# Redesigning a minibinder against Putative apoptosis inhibitor iap1

The target is Putative apoptosis inhibitor iap1 from Pulicidae, possibly one domain of it.

Target sequence: MCAQADWLTESNKLRLKYVLKSERLRTFDKWPFSDESNCSAEKMADAGFYVPNTKQKDLVTCFLCNKELDGWEETDDPWEEHNNHSNKCLLAQSRRPFQDLKESDVPIMYETLFQEFLQEYQNAKHDKRKKDAEQKFDKFKKPSRRNK

The binder is a minibinder of 93 residues.

Starting design: MEEFKKIYFKLRKFFDNPDDLSETEMIELIMILMQLAVLIRKIEKGEADKEEIREELEEIKEALEEVLEDSKDNGNVYEYIFQIYERIKKYLK

Predicted structure:
């Protein structure tokens, strides 16, 4: 059990896990489109998408930009739909699967993810430091009341 | 610079076989990979001075220590990460 990962929200843990195509692809086990469709599970995963929950069978989310898309049709192109609905997403702009990007292209996308996680990380660190400081100061104070 | 790129590439190879990683190890390694990639980009753009590089490498070293602690029972991961950890420590001397 890793203490460092405990500060992440479940949403951010999923986004980190879904940096990996193999993990994204596993979420498509009930995907309604065949391997021959333009929006097959493989092509969806290549475009950065994963299925965030099983209640909506055609809802997908991009791990990088967090855009949610549904209403897929067999002839839809995942890259076109990704870029049209989230034109600032660097992955959508690249039109290359994340695992196939050149090393020079990857750090910019990591910067995007890191900035979003950095805020949660800093909030968690500030909350821990605040609690630790309060405990140190409280050890020489009157006992706290524990009533509703 | 070339040393940091070698370390980045070594870390990225773990994700060729993600089933060898626990979920905790996977998340920790992805975070380290992200931190290192951002640092490499800053250095290439001339946007990082020596103090910033040392500070980021200290944080990466601490994150690697967490991976080592969490992978004590996963010898393949432990040995591989230990080699990377030693390289970072050597750079920080």
């Amino acid at each position: 059990m890793c203490a460092q990962a405990d500060w992440l929200t479940e949403s951010n843990k999923l986004r980190l896990k879904y940096v990996l195509k193999s993990e994204r692809l596993r979420t498509f086990d009930k995907w309604p489109f065949s391997d021959e469709s333009n929006c097959s599970a493989e092509k969806m995963a290549d475009a950065g998408f994963y299925v965030p929950n099983t209640k909506q069978k055609d809802l997908v989310t991009c791990f990088l930009c967090n855009k949610e898309l549904d209403g897929w049709e067999e002839t839809d192109d995942p890259w076109e739909e990704h870029n049209n609905h989230s034109n600032k997403c660097l992955l959508a702009q690249s039109r290359r699967p994340f695992q196939d990007l050149k090393e020079s292209d990857v750090p910019i996308m990591y910067e995007t993810l890191f900035q979003e996680f950095l805020q949660e990380y800093q909030n968690a660190k500030h909350d821990k430091r605040k609690k630790d400081a309060e405990q140190k100061f409280d050890k020489f104070k009157k006992p706290s009341r524990r009533n509703k | 610079m070339e040393e940091f790129k070698k370390i980045y590439f070594k870390l990225r190879k773990f994700f060729d076989n993600p089933d060898d990683l626990s979920e905790t190890e996977m998340i920790e390694l992805i975070m380290i990979l992200m931190q290192l990639a951002v640092l490499i980009r800053k250095i290439e753009k001339g946007e990082a001075d020596k103090e910033e590089i040392r500070e980021e490498l200290e944080e990466i070293k601490e994150a690697l220590e967490e991976v080592l602690e969490d992978s004590k029972d996963n010898g393949n991961v432990y040995e591989y990460i230990f080699q990377i950890y030693e390289r970072i420590k050597k750079y920080l001397k």

The structures here are modelled, and every effect on binding is likewise computed, judged from how a structure prediction model scored the interface; nothing was measured.

## E28L + I30S

Both mutations fell on the binder's helix 2. In the starting design, E28 touched the target's C2 and I30 sat against its L16. Next to the best design so far, here the start itself, the E28L + I30S variant was predicted to bind the target worse, so neither mutation was kept. The model did not settle on a placement, so no new contacts can be read. Serine is small and polar, probably a poor substitute for isoleucine beside a leucine, but the two mutations were not separated.

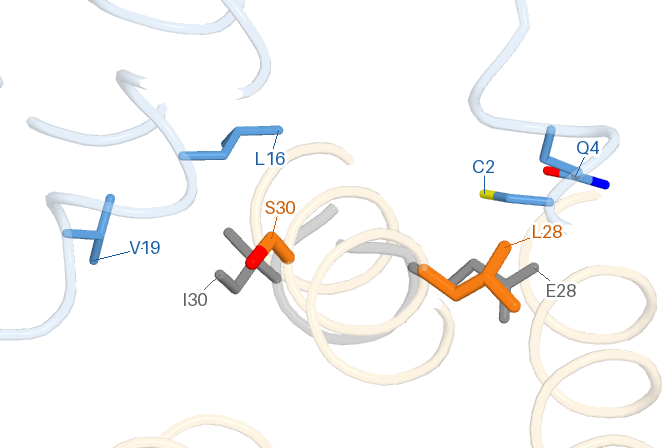
Close-up of E28L and I30S, with the old side chains in gray, the new ones in orange and the target's C2, Q4, L16 and V19 in blue. Each close-up shows one of several predicted models, with close polar atoms joined by dashes; the text goes by what most predictions agree on, which may be fewer bonds.

## R12Q + I27V

R12, on the binder's helix 1, made only slight contact with the target's Q99, L101 and V106, while I27, on helix 2, lay against its K13. Incorporating R12Q + I27V was predicted to leave affinity about the same, and the best design so far stayed in place. Q12 held no lasting contact, V27 still met K13, and the binder's I30 also reached V19. Valine is only slightly smaller than isoleucine and just as greasy, which may be why little changed.

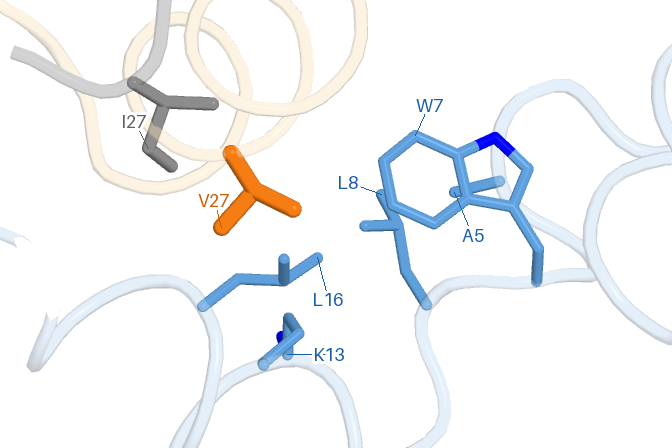
Close-up of I27V, with the target's A5, W7, L8, K13 and L16.

## M26I + E28D

On helix 2 of the binder, M26 touched the target's L20 and E28 touched C2. The binder carrying M26I + E28D was predicted to outperform the best design so far, and both mutations were carried forward. I26 now met K17, L20 and E23 on the target, and the binder's I30 also reached V19, whereas D28 kept no steady contact. The wider hydrophobic contact from I26 may account for the gain, though the mutations were tested only as a pair.

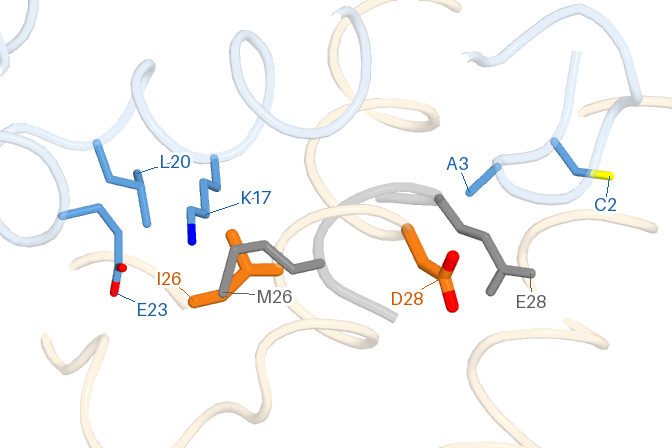
Close-up of M26I and E28D, with the target's C2, A3, K17, L20 and E23.

## D28M + M34F

D28 had no steady contact to lose. M34, further along helix 2, touched the target's L16, Y110, L113, F114 and F117. With D28M + M34F introduced into the binder, the predicted outcome for binding was a decline, and the best design so far was unchanged. M28 found the target's M1, but F34 kept only F114 and F117, adding L118, and the whole pose shifted. A rigid aromatic ring may not replace a flexible methionine well here, although D28M could have contributed.

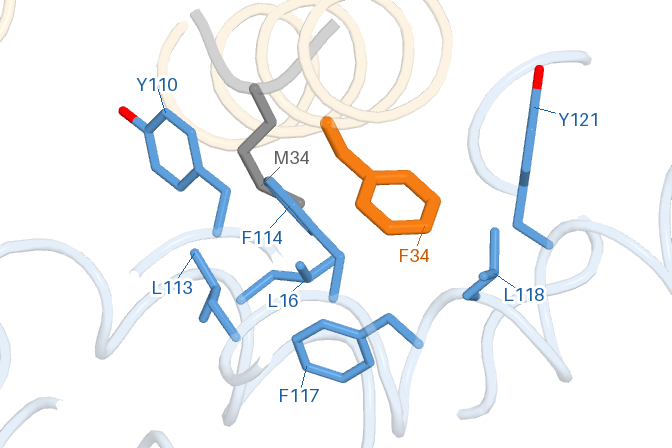
Close-up of M34F, with the target's L16, Y110, L113, F114, F117, L118 and Y121.

## D28S + A37F

D28 again had no steady partner, while A37, on the binder's helix 2, sat against the target's P107 and Y110. Next to the best design so far, the D28S + A37F variant was predicted to bind the target far worse, and it was set aside. The model gave no reliable placement from which to read contacts. Alanine is small and phenylalanine bulky, so crowding at position 37 is a plausible cause, but the pair leaves it unproven.

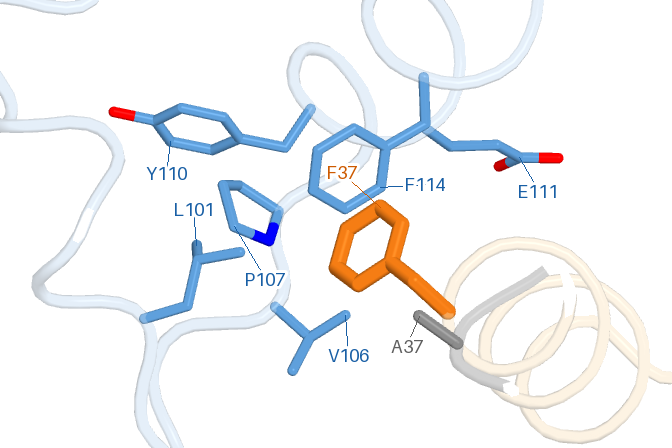
Close-up of A37F, with the target's L101, V106, P107, Y110, E111 and F114.

## M34V + Q35K

M34 touched the target's L16, Y110, L113, F114 and F117; its neighbor Q35 only grazed F114. Incorporating M34V + Q35K was predicted to reduce affinity greatly, so the best design so far kept both original residues. Again the binder's placement was too uncertain to describe. Valine is much shorter than methionine and may not span the same hydrophobic surface, though the lysine's added charge could also matter.

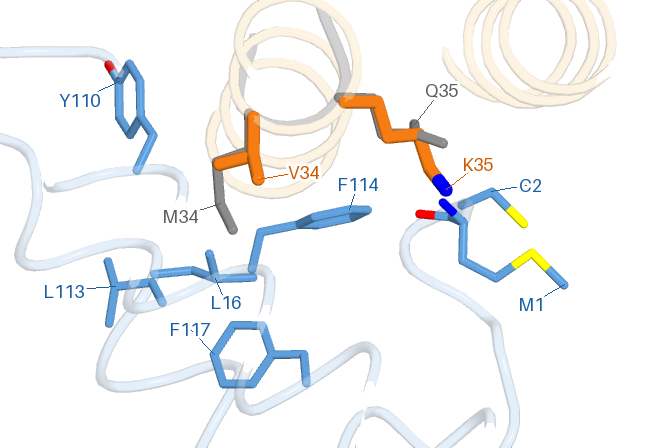
Close-up of M34V and Q35K, the variant laid onto the earlier design's pose, with the target's M1, C2, L16, Y110, L113, F114 and F117.

## D16H + M31I

D16, in the loop after the binder's helix 1, had no steady contact. M31, on helix 2, touched the target's A3, W7 and L16. The binder carrying D16H + M31I was predicted to outperform the best design so far, and it took over that place. I31 met C2, W7, L8 and L16, while H16 had only a slight contact with Q99. Elsewhere on the binder, Y8 gained P107 and M34 gained W7, but V38 lost E111. A branched, hydrophobic isoleucine seems well suited to this greasy patch; what H16 added is unclear.

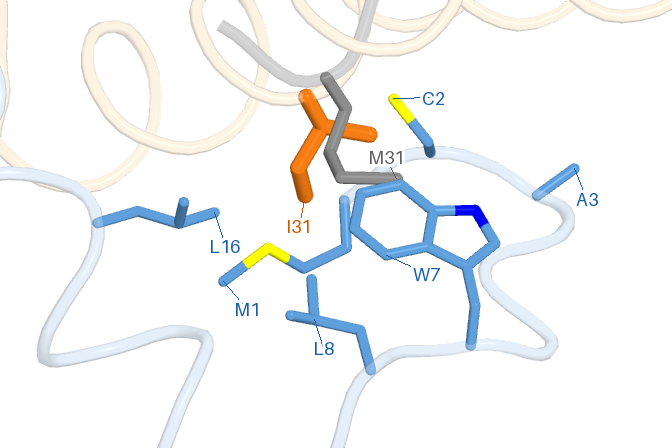
Close-up of M31I, with the target's M1, C2, A3, W7, L8 and L16.

## M34Y + K45G

M34 now touched the target's W7, Y110, L113, F114 and F117, and K45, near the end of the binder's helix 2, formed a salt bridge with E111. With M34Y + K45G introduced, the predicted outcome was a large decline in binding, and neither mutation was retained. Y34 met Y110, E111 and F114, G45 met nothing steadily, and the pose shifted. The binder's R12 also exchanged its salt bridge with E103 for other contacts. Glycine cannot replace lysine's charge opposite E111, which may explain part of the loss; M34Y may explain the rest.

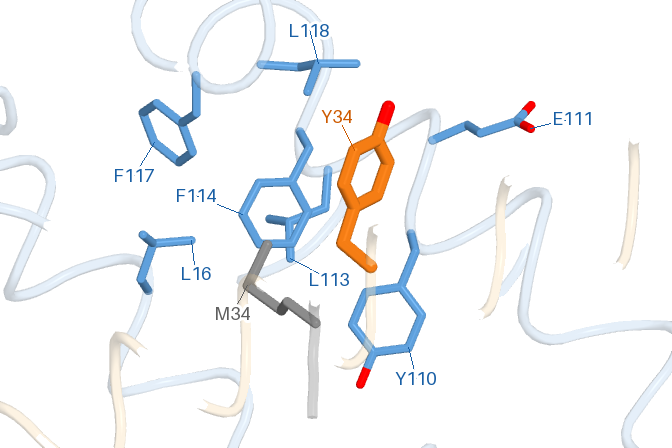
Close-up of M34Y, with the target's L16, Y110, E111, L113, F114, F117 and L118.

## Y8L + L33I

Y8, on the binder's helix 1, touched the target's V106, P107 and Y110; L33, on helix 2, touched Y110. Next to the best design so far, the Y8L + L33I variant was predicted to bind the target better, and both mutations were carried forward. L8 kept V106 and P107, and I33 kept Y110. The pose shifted, bringing the binder's F9 to V106, R12 to Y110 and Q35 to M1, while R12 lost its salt bridge with E103. These mixed changes do not clearly explain the gain, but the site evidently does not need a tyrosine at position 8.

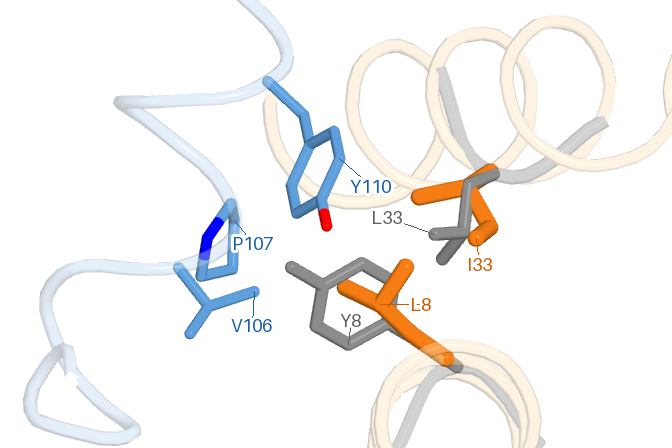
Close-up of Y8L and L33I, the old binder laid onto the new pose, with the target's V106, P107 and Y110.

## R12P + I26T

On the binder's helix 1, the side chain of R12 hydrogen-bonded to the backbone of the target's F98 and to Y110, and also touched Q99 and V106. I26, on helix 2, touched K17, L20 and E23. Incorporating R12P + I26T was predicted to reduce affinity, and the best design so far stood. P12 met only F98 and Q99, T26 lost E23, and the binder's L8 and M34 lost V106 and L16. Proline tends to disrupt helices, a likely problem at position 12, though I26T may share the blame.

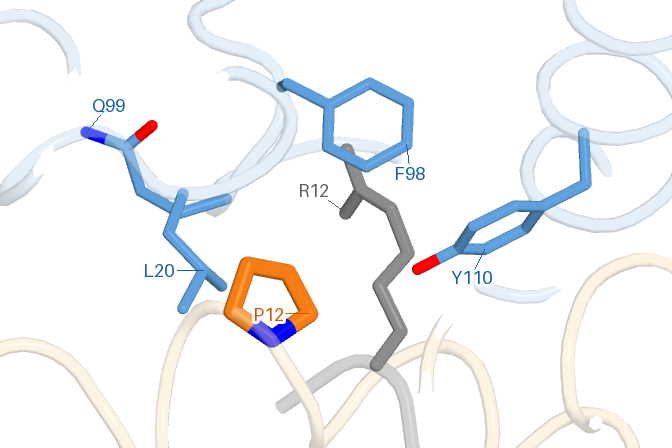
Close-up of R12P, the old binder laid onto the new pose, with the target's L20, F98, Q99 and Y110.

## F9L

F9, on the binder's helix 1, touched the target's E103 and V106. The binder carrying this single mutation was predicted to outperform the best design so far, and F9L was kept. L9 met the same two residues, while the binder's Q35 lost M1. The contacts therefore do not explain the gain; they show only that a smaller, non-aromatic hydrophobic residue can serve here.

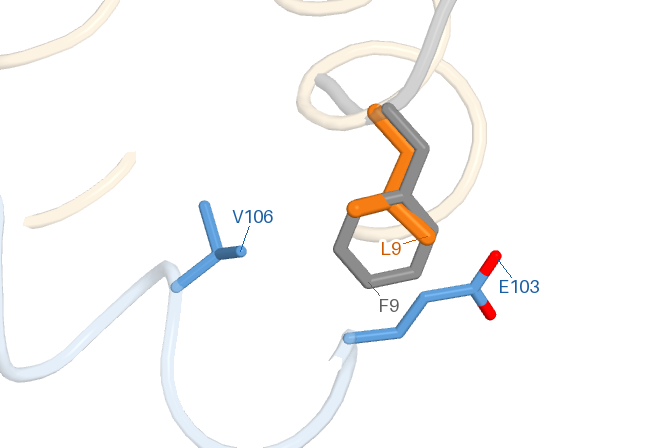
Close-up of F9L, with the target's E103 and V106.

## R41D

R41, on the binder's helix 2, touched the target's P107, I108 and E111, and formed a salt bridge with E111. With R41D introduced alone, the predicted outcome for binding was a large decline, and R41 was kept. The model could not place this variant reliably. The likely reason is charge: aspartate is negative, like E111, so an attraction would become a repulsion.

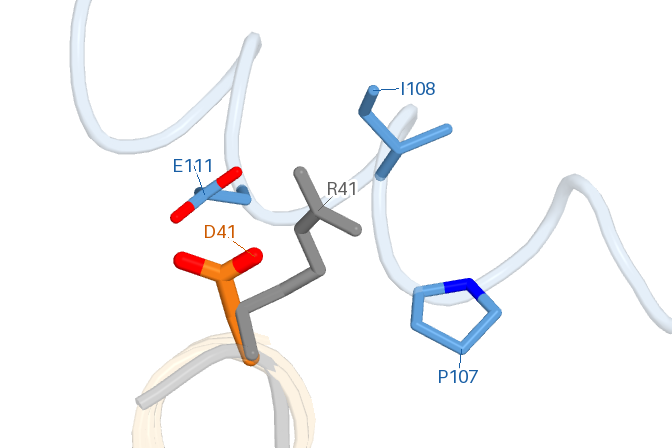
Close-up of R41D, the variant laid onto the earlier design's pose, with the target's P107, I108 and E111.

## I40Y

I40, beside R41 on the binder's helix 2, touched the target's P107. Next to the best design so far, the I40Y variant was predicted to bind the target about equally well, so I40 remained. Y40 still met P107, and the binder's K5 reached it too. Tyrosine's ring can offer a proline hydrophobic contact much as isoleucine does, which may be why the swap was neutral.

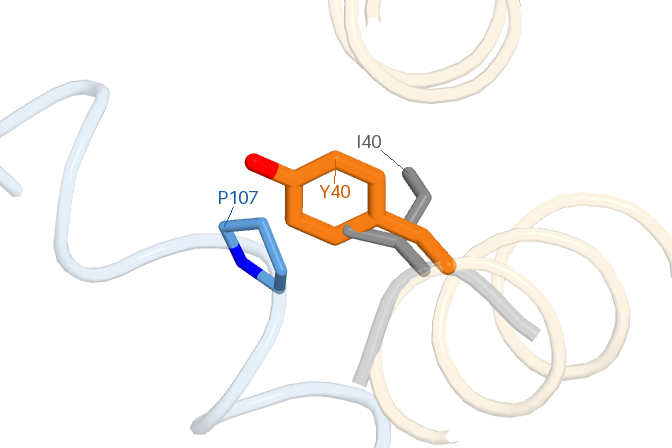
Close-up of I40Y, with the target's P107.

## L8M + I30R

L8, on the binder's helix 1, touched the target's V106 and P107; I30, on helix 2, touched L16 and V19. Incorporating L8M + I30R was predicted to reduce affinity greatly, and both original residues were kept. M8 held only P107. R30 met L16 and L20 and hydrogen-bonded to Y110, but the binder's I26 lost L20, I27 lost L14 and R12 lost its bond to F98. Putting a charge among hydrophobic residues is a likely cost that the new hydrogen bond did not repay, though L8M may have added to it.

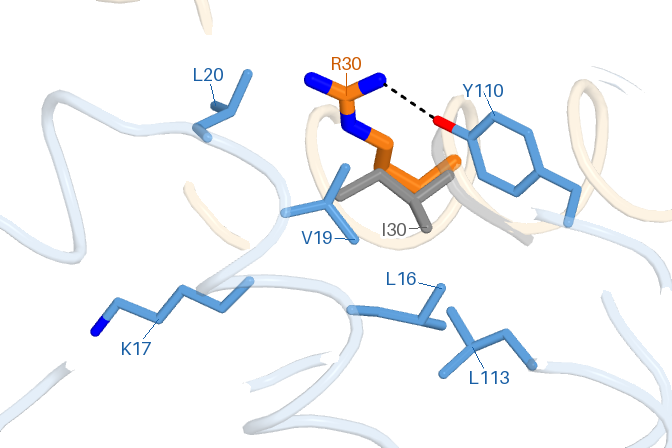
Close-up of I30R, with the target's L16, K17, V19, L20, Y110 and L113.

## R12N + E56M

R12 hydrogen-bonded to the backbone of the target's F98 and touched V106 and Y110; E56, on the binder's helix 3, had no steady contact. The binder carrying R12N + E56M was predicted to match the best design so far, which was left unchanged. N12 still touched V106 and Y110, now with a hydrogen bond to Y110, and M56 reached M1. The binder's H16 gained V19 as V38 lost E111. Asparagine's polar side chain may partly stand in for arginine's.

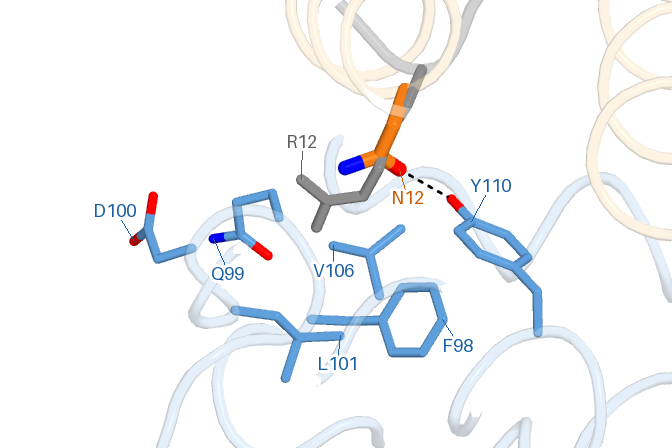
Close-up of R12N, with the target's F98, Q99, D100, L101, V106 and Y110.

## K13R

K13, on the binder's helix 1, had no steady contact with the target. With K13R introduced, the predicted outcome for binding was essentially no change, and K13 stayed. R13 made no steady contact either. Both side chains are positively charged and neither engages the target, so a neutral result is unsurprising.

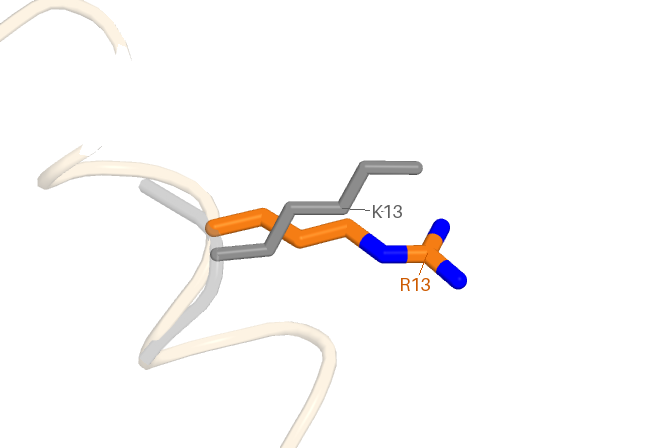
Close-up of K13R, where no target residue is close enough to be drawn.

## The final design

The overall best was the design that gained F9L, which also carried Y8L, D16H, M26I, E28D, M31I and L33I. It was predicted to bind far better than the start, with a confidently modelled interface.

Final design: MEEFKKILLKLRKFFHNPDDLSETEIIDLIIIIMQLAVLIRKIEKGEADKEEIREELEEIKEALEEVLEDSKDNGNVYEYIFQIYERIKKYLK

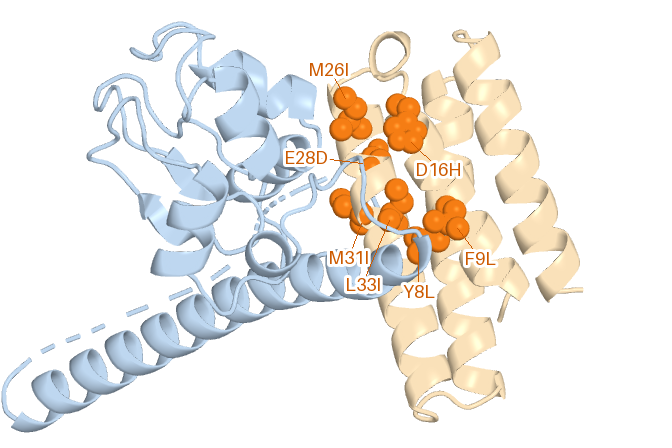
The whole final complex, with the target in pale blue, the binder in pale orange and the side chains that differ from the start as orange spheres.

## What this target wants from a binder

The predictions favor a mostly hydrophobic helix 2 on the binder. Positions 26, 27, 30 and 31 face the target's stretch from C2 to L20, and there isoleucine did well; valine at 27 appeared tolerable. Polar or charged replacements at 30, and threonine at 26, came with losses, always alongside another mutation. Position 34 appears to want methionine, which reaches the target's W7, L16, Y110, L113 and F114: phenylalanine, valine and tyrosine all accompanied declines, though never alone. Position 37 probably needs to stay small.

Near the target's E111, the binder needs positive charge. R41 has the clearest support, since reversing its charge was damaging by itself; K45 likely helps. Next to P107, position 40 accepted either isoleucine or tyrosine.

On helix 1, leucines at 8 and 9 suit the surface around V106 and P107, with the case for L9 resting on a mutation tested alone. Position 12 seems to tolerate polar side chains, but proline is best avoided. Position 28 remains unresolved: aspartate belongs to the best design, yet it touches nothing steadily, and every mutation there came with another.